# Substitutions in a nanobody against a cyclic nucleotide-binding domain-containing protein

The target is a cyclic nucleotide-binding domain-containing protein from Leptolyngbyales.

Target sequence: MSQGVYKGPFILGILSESDICWLREVGTIEEIPAGTVLIEGGKPLTSFYIILGGRLSVSVQEPEPHEVTQISVGEVLGEMSFVDTTPPLATVTAIDDCLVLSVSHYKLASKFQQDTGFAYRFYRAIALFLSSRLRRTTAQLGYGGTHE

Starting nanobody, numbered sequentially along the chain: QVQLVESGGGSVQAGGSLRLSCAASGSTSKLKAYGWFRQAPGKEREGVAALNTLFEVTYYANSVKGRFTVSLDNAKNTVYLQMNSLKPEDTALYYCAASSSKGIYGLDPDGYNYWGQGTQVTVSA

This is the structural model for those sequences.
């Protein structure tokens, strides 16, 4: 029973199978024990993560420390820091034992220079993910309501 | 189309072992994940073990970790579930499932679009 877990679409579904194979080949699959801080808010982040298993808590310090959401299998982290090169504002902590694919921002940037088709598909996937997240957040605040 | 046929179910005493097999046929090259699910009478269907072939990762329900192992024989298009140290609470109808989606679904049944008919596993005390 997955209470409070984000269930948005898998954002890398736009990528081809060869794109996904490349990510697996250049990335590192890491086991993250429950309670581990994967991303510390305010610290530079140079990795993009795909959640392969488990749940993680996303928390902020302001105005007081609190959880703002949870993320799970199929979601990604580090996409905004990759896009705008700013440190994350939120801290991400494993709730369960998690499994992630870690990919260096440097390797992604290098790939984009070599393969503009990949760059297009990857950015399109991120855009669709962010659009979906924004629509959910807007609906939860009452903006846009049921005008679908 | 993809067809999934389970076999290897049966009755066993607690502490025993069984190996389930699921033979996949048809357009199997498009399959990206296989899963084992189970349903006991009066309960919801639950994920037991799964394997994603794109990312080469396996998933296990906490109740079966260390006792069950999922594996795939690509040459035979057959996925296995090795069940060791069986307990009466493992008694259920076991289903094989597969997905052609590039998504990552783990043990979530909603990610699987092909299903077998199931094979019964009964574990007596």

Every structure and every change in binding here comes from computation, not measurement.

## 1. E56Y and I104V

Our baseline, the best design so far, is the starting nanobody. Its CDR2 residue E56 forms a salt bridge with target R24, and I104 in CDR3 rests against target F10, L52 and V73. If we make E56Y and I104V, do we lose affinity?

Result: Yes, predicted affinity falls. Y56 still lies against target R24 but cannot pair with its charge, and the shorter V104 no longer reaches target F10. Either loss could matter, and we keep neither substitution.

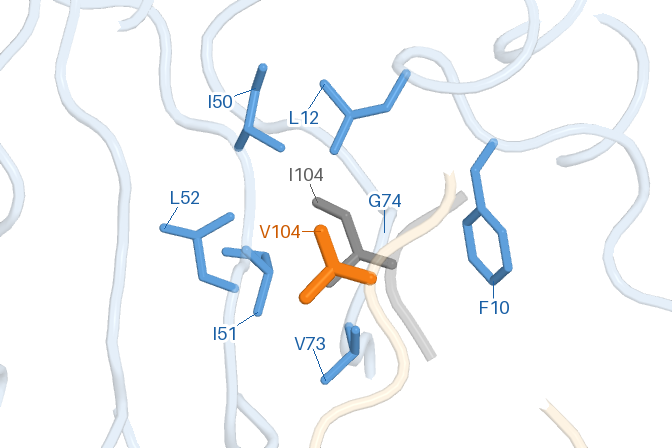
Binder I104V beside target F10, L52 and V73, with the old side chain gray, the new one orange and target residues blue. Dashes in these pictures mark polar contacts in a single prediction; a bond that most other predictions lack is treated as absent in the text.

## 2. K102N and I104F

In CDR3, K102 hydrogen-bonds to the target backbone at G13 and L15 and leans on target I20, while I104 covers the hydrophobic patch around target L52. True or false: compared with the baseline, K102N with I104F changes binding very little.

Result: True, as modelled, so the baseline stands. N102 retains the contacts with target L15 and I20, and F104 meets the same three residues as isoleucine, suggesting that the patch accepts another nonpolar shape.

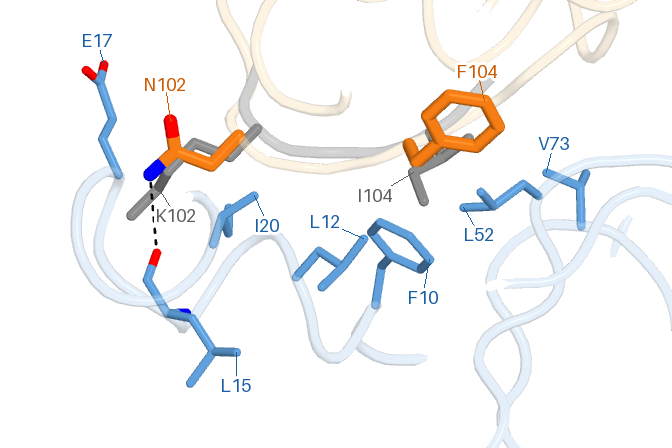
Binder K102N and I104F among target F10, L15, I20, L52 and V73.

## 3. V57S and K102H

V57 in CDR2 touches target L99, and binder K102 holds the target loop at G13 and L15. Is the V57S, K102H mutant a weaker or stronger partner?

Result: Much weaker, the prediction says, and we discard it. No reliable bound arrangement emerges, so contacts cannot tell us why. Serine may sacrifice hydrophobic contact, or histidine may fit the loop poorly.

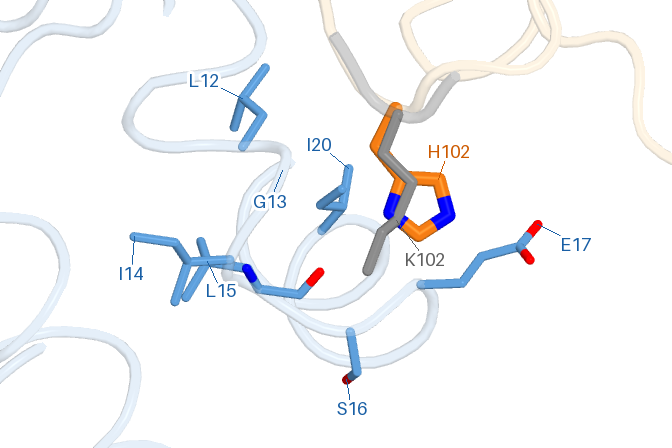
Binder K102H near target G13, L15 and I20.

## 4. F55L

The ring of F55 in CDR2 sits among target I20, L52 and L101. If F55L were the only difference from the baseline, would binding remain the same?

Result: Yes, it is expected to stay about the same. L55 keeps only the contact with target I20, so a smaller hydrophobic side chain seems sufficient. With nothing gained, F55 stays.

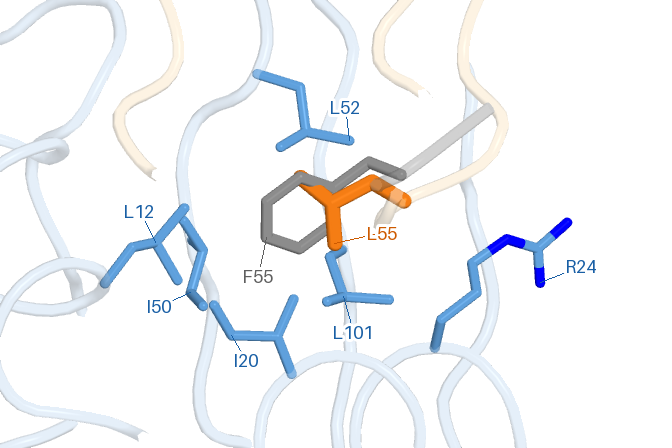
Binder F55L with target I20, L52 and L101.

## 5. K32Y

K32 in CDR1 forms a salt bridge with E17, on a target helix. Consider K32Y. Does it raise, lower, or preserve binding?

Result: It raises predicted binding, and Y32 enters the baseline. Tyrosine both hydrogen-bonds to target E17 and lies against it. A rigid ring with a polar tip may offer more than a flexible lysine's charge pairing.

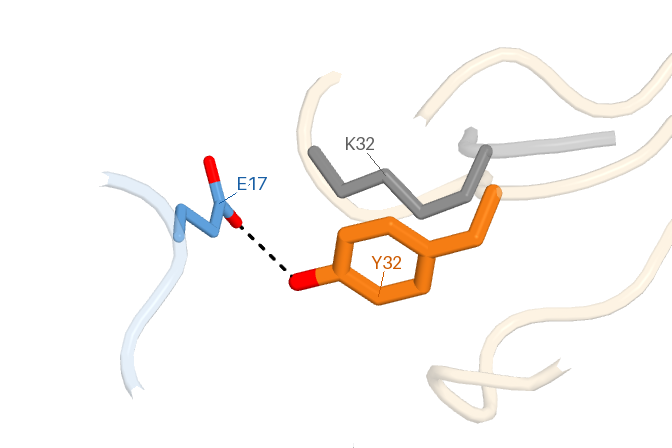
Binder K32Y next to target E17.

## 6. Y32L

Binder Y32 now supplies both packing and a hydrogen bond to target E17. If we make Y32L, do we lose affinity?

Result: Yes, computed affinity falls sharply, and we retain Y32. Leucine hardly reaches target E17. Unlike lysine or tyrosine, it offers a carboxylate no polar partner, which probably explains the loss.

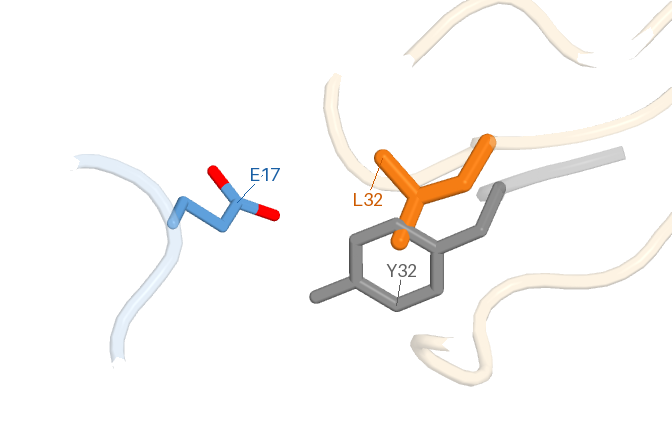
Binder Y32L next to target E17.

## 7. G106E

G106 in CDR3 has no lasting contact with the target. True or false: compared with the baseline, G106E changes binding very little.

Result: False; predicted binding improves, and E106 is carried forward. It settles against target G53 and V73 and hydrogen-bonds to the backbone of target G54. No salt bridge appears, so the benefit may come from reaching these loops more than from charge.

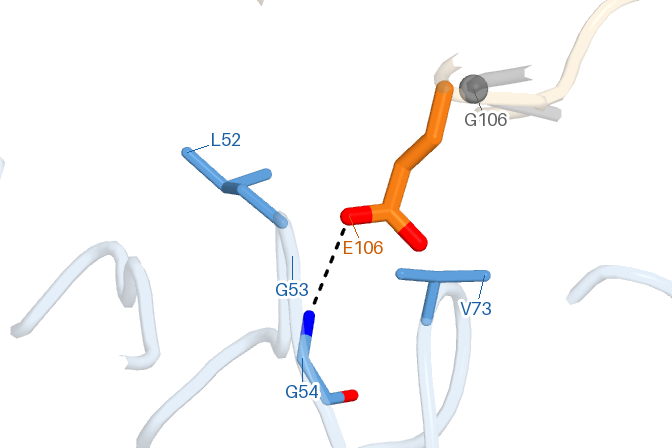
Binder G106E alongside target G53, G54 and V73.

## 8. K30S and E56G

K30 in CDR1 makes no consistent target contact, whereas binder E56 pairs with target R24. Is the K30S, E56G mutant a weaker or stronger partner?

Result: Apparently neither, by prediction, and the baseline is unchanged. S30 is also unengaged, and G56 only grazes target R24. The salt bridge looks dispensable, although a second substitution could mask its loss.

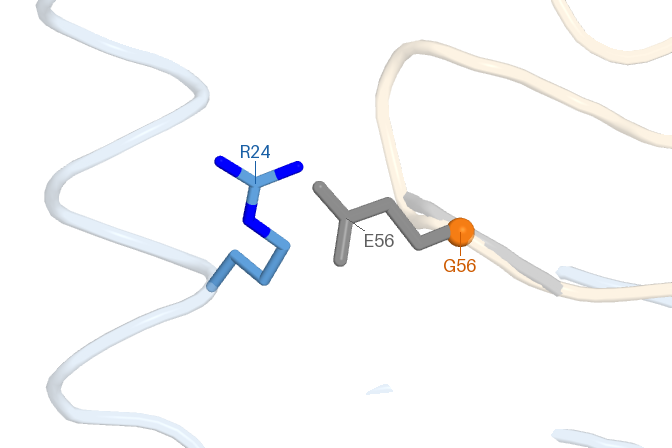
Binder E56G beside target R24.

## 9. L54Y, E56G, Y59A and G103I

In CDR2, L54 touches target I20 and bonds through its backbone to target R24, E56 pairs with that arginine, and Y59 lies on target L52 and bonds to its backbone. G103 in CDR3 has no regular partner. If L54Y, E56G, Y59A and G103I were the only differences, would binding remain the same?

Result: No, it is predicted to decrease greatly, and we keep none of them. The complex is too uncertain to read contacts from. Since E56G seemed tolerable, suspicion falls on the other three, without singling one out.

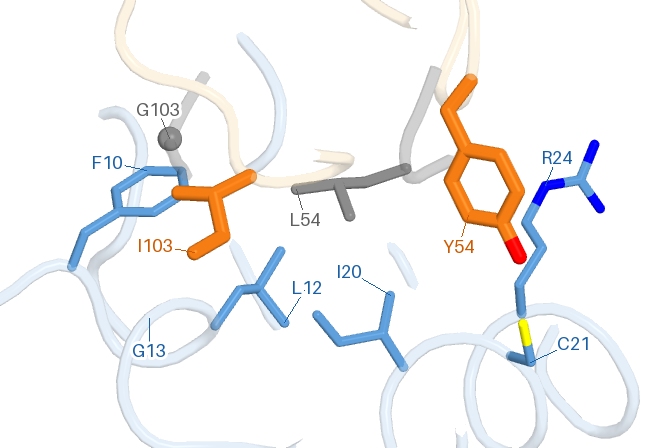
Binder L54Y and G103I amid target F10, G13, I20 and R24.

## 10. I104Y

In the current baseline, binder I104 nestles against target L52 and V73. Consider I104Y. Does it raise, lower, or preserve binding?

Result: It lowers modelled binding severely, so I104 stays. Y104 loses both contacts and merely brushes target F10. Phenylalanine was tolerated alongside K102N, so the likelier problem is not the ring but the hydroxyl, which is costly to bury on a nonpolar surface.

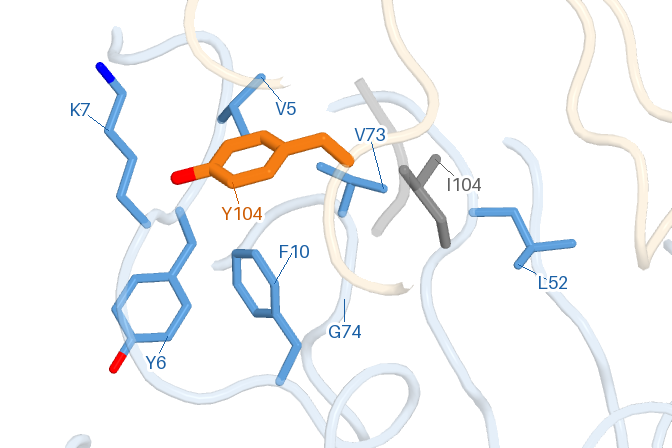
Binder I104Y near target F10, L52 and V73.

## 11. T53R, S100D, I104P and D110E

T53 in CDR2 just skims target R24. In CDR3, I104 meets target L52 and V73, while S100 and D110 have no stable contacts. If we make T53R, S100D, I104P and D110E, do we lose affinity?

Result: No, we gain predicted affinity, and all four join the baseline. R53 forms a salt bridge with target E17, which loses its hydrogen bond to binder Y32. P104 fits against target F10, L52, V73 and G74, and may also stiffen CDR3. D100 remains unengaged, and E110 scarcely meets target K7. Proline and arginine are plausible contributors, but neither is tested alone.

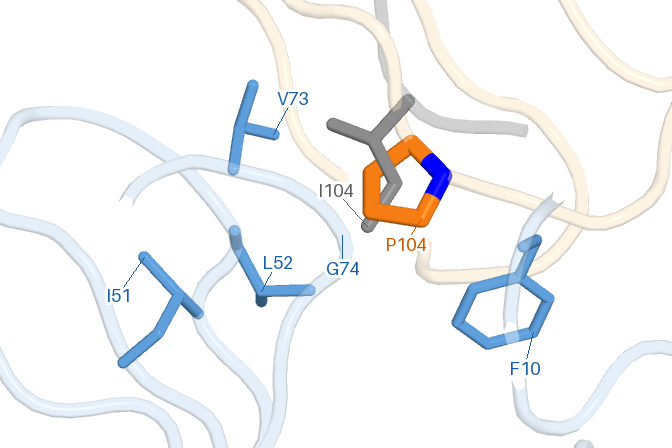
Binder I104P with target F10, L52, V73 and G74.

## 12. Y59E

Binder Y59 rests on target L52 and hydrogen-bonds to its backbone. True or false: compared with the baseline, Y59E changes binding very little.

Result: False; computed binding deteriorates badly, and we keep Y59. E59 finds no lasting partner, and binder E106 loses touch with target G53. Glutamate lacks the ring and cannot donate a hydrogen bond, and nearby target D97 may repel it.

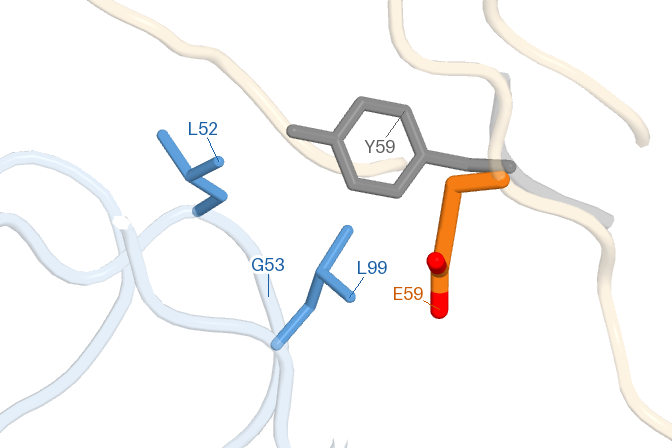
Binder Y59E by target L52, G53 and L99.

## 13. Y59W and G103Y

Binder Y59 engages target L52, while binder G103 now makes glancing contact with target F10. Is the Y59W, G103Y mutant a weaker or stronger partner?

Result: Weaker, it appears from the prediction, so neither is adopted. Y103 touches target K7, F10, V73 and G74, hydrogen-bonding to K7 and the V73 backbone. However, W59 keeps the backbone bond to target L52 without the packing, and binder E106 loses its bond to target G54. Added contacts need not mean improvement, though we cannot say which substitution is responsible.

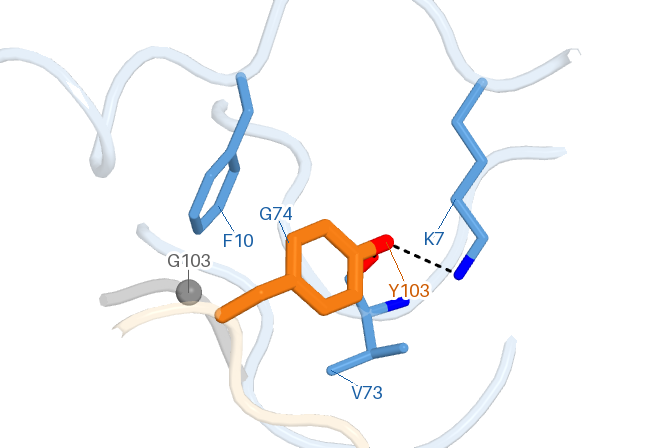
Binder G103Y among target K7, F10, V73 and G74.

## 14. Y59L

Binder Y59 offers target L52 both a nonpolar surface and a hydrogen bond. If Y59L were the only difference from the baseline, would binding remain the same?

Result: No, it is expected to decrease, and Y59 remains. L59 only skims target L52, G53 and L99, and binder E106 again loses its bond to target G54. The penalty is milder than with glutamate, suggesting that hydrophobicity replaces part of what tyrosine provides.

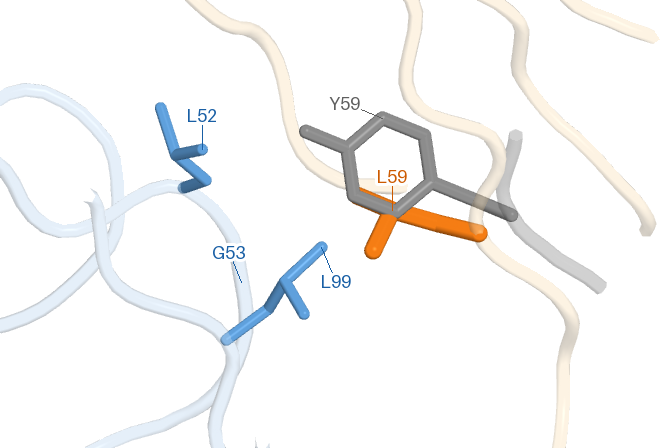
Binder Y59L by target L52, G53 and L99.

## 15. R53N and E106A

Binder R53 pairs with target E17, and binder E106 touches target G53 and bonds to the G54 backbone. Consider R53N with E106A. Does the pair raise, lower, or preserve binding?

Result: It raises modelled binding, and both enter the baseline. N53 lightly brushes target R24, and A106 sits against target V73. Their neighbors adjust: binder Y32 regains its hydrogen bond to target E17, and binder V57 adds target I29 and L52. Binder Y59 leaves target L52 and now bonds to the target backbone at G54 and D97. Smaller side chains may let these neighbors settle better, but the two effects cannot be separated.

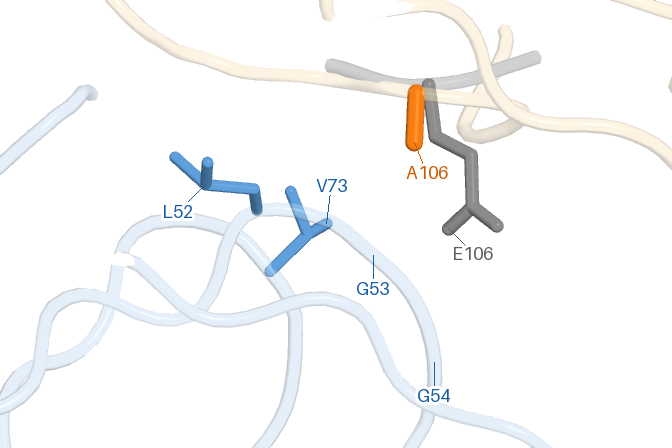
Binder E106A alongside target G53, G54 and V73.

## 16. L54M and K102T

Binder L54 lies against target E17 and I20, its backbone bonded to target R24. Binder K102 bonds to target G13 and L15 and also touches I20. If we make L54M and K102T, do we lose affinity?

Result: Yes, predicted affinity falls, and the baseline holds. M54 reproduces leucine's contacts, whereas T102 loses both hydrogen bonds and only grazes target F10 and I20. Threonine's short reach is the likelier cause, though it is not tested alone.

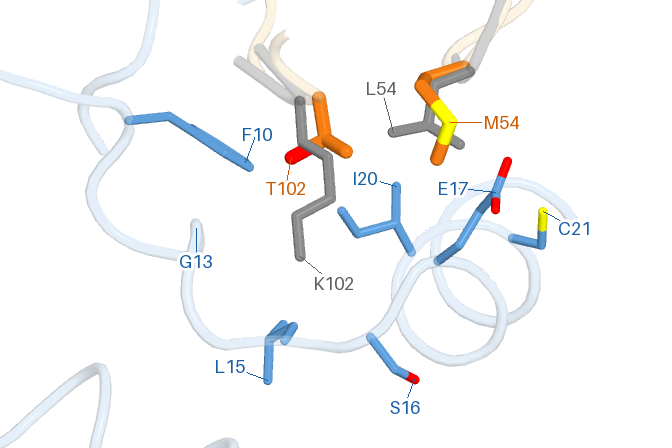
Binder L54M and K102T near target G13, L15, E17 and I20.

## 17. E56G

Binder E56 still lies against target R24 and forms a salt bridge with it. True or false: compared with the baseline, E56G alone changes binding very little.

Result: True, by prediction, so E56 stays. Glycine gives up nearly all contact with target R24 at no evident cost. The salt bridge probably earns little more than its charges would from interacting with water.

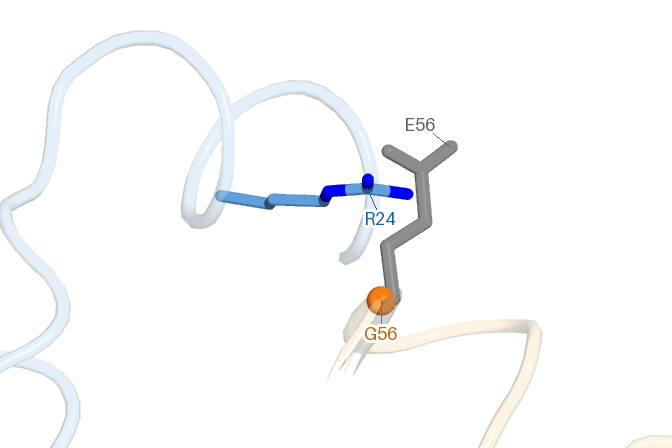
Binder E56G beside target R24.

## 18. L54D and Y59T

Binder L54 contacts target E17, I20 and R24. Binder Y59 rests on target G53 and L99 and bonds to the target backbone at G54 and D97. Is the L54D, Y59T mutant a weaker or stronger partner?

Result: Far weaker, as computed, and we set it aside. Without a dependable model of the complex, we can only infer why: aspartate would bring negative charge near target E17, and threonine is probably too short for tyrosine's bonds.

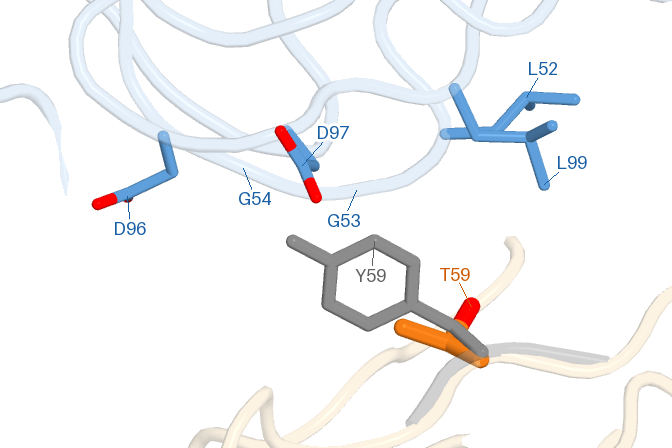
Binder Y59T, laid onto the earlier design's pose, with target G53, G54, D97 and L99.

## What this target wants from a binder

The best design is mutant 15, predicted to bind far better than the starting nanobody, with a confidently modelled interface. Relative to the start, it carries K32Y, T53N, S100D, I104P, G106A and D110E.

Final sequence: QVQLVESGGGSVQAGGSLRLSCAASGSTSKLYAYGWFRQAPGKEREGVAALNNLFEVTYYANSVKGRFTVSLDNAKNTVYLQMNSLKPEDTALYYCAASDSKGPYALDPEGYNYWGQGTQVTVSA

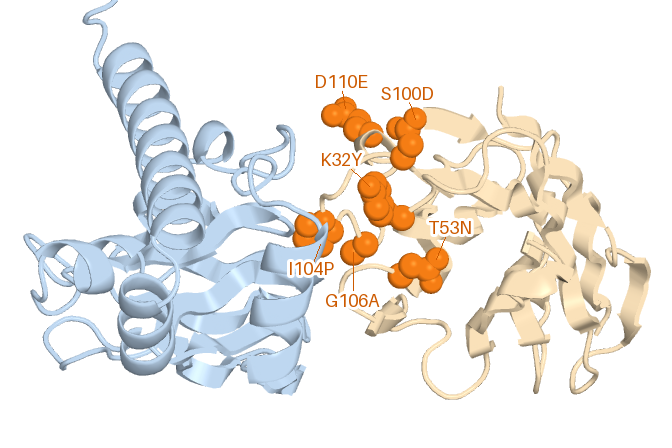
The whole final complex, with the target pale blue, the binder pale orange and side chains that differ from the start as orange spheres.

Along the target helix, the predictions favor tyrosine at binder position 32, which both covers and hydrogen-bonds to target E17. They also favor hydrophobic residues at binder 54 and 55 against target I20, and a side chain at 102, such as lysine, that can donate hydrogen bonds to the adjacent target loop.

Around target L52, they favor nonpolar residues at binder 57 and 104, valine and proline in the best design. Tyrosine is preferred at binder 59, where it combines packing with bonds to the target backbone. A side chain at binder 106 appears useful, and alanine seems enough. Framework K65 also pairs with target D97, though its contribution is untested.

The predictions argue against leucine at binder 32, tyrosine at 104 and replacing Y59, especially with an acid. Less certainly, they disfavor aspartate at 54, serine at 57, and threonine or histidine at 102. Salt bridges from binder 32, 53 and 56 can each be given up, so the modelled interface seems to depend more on close fit and well-placed hydrogen bonds than on paired charges.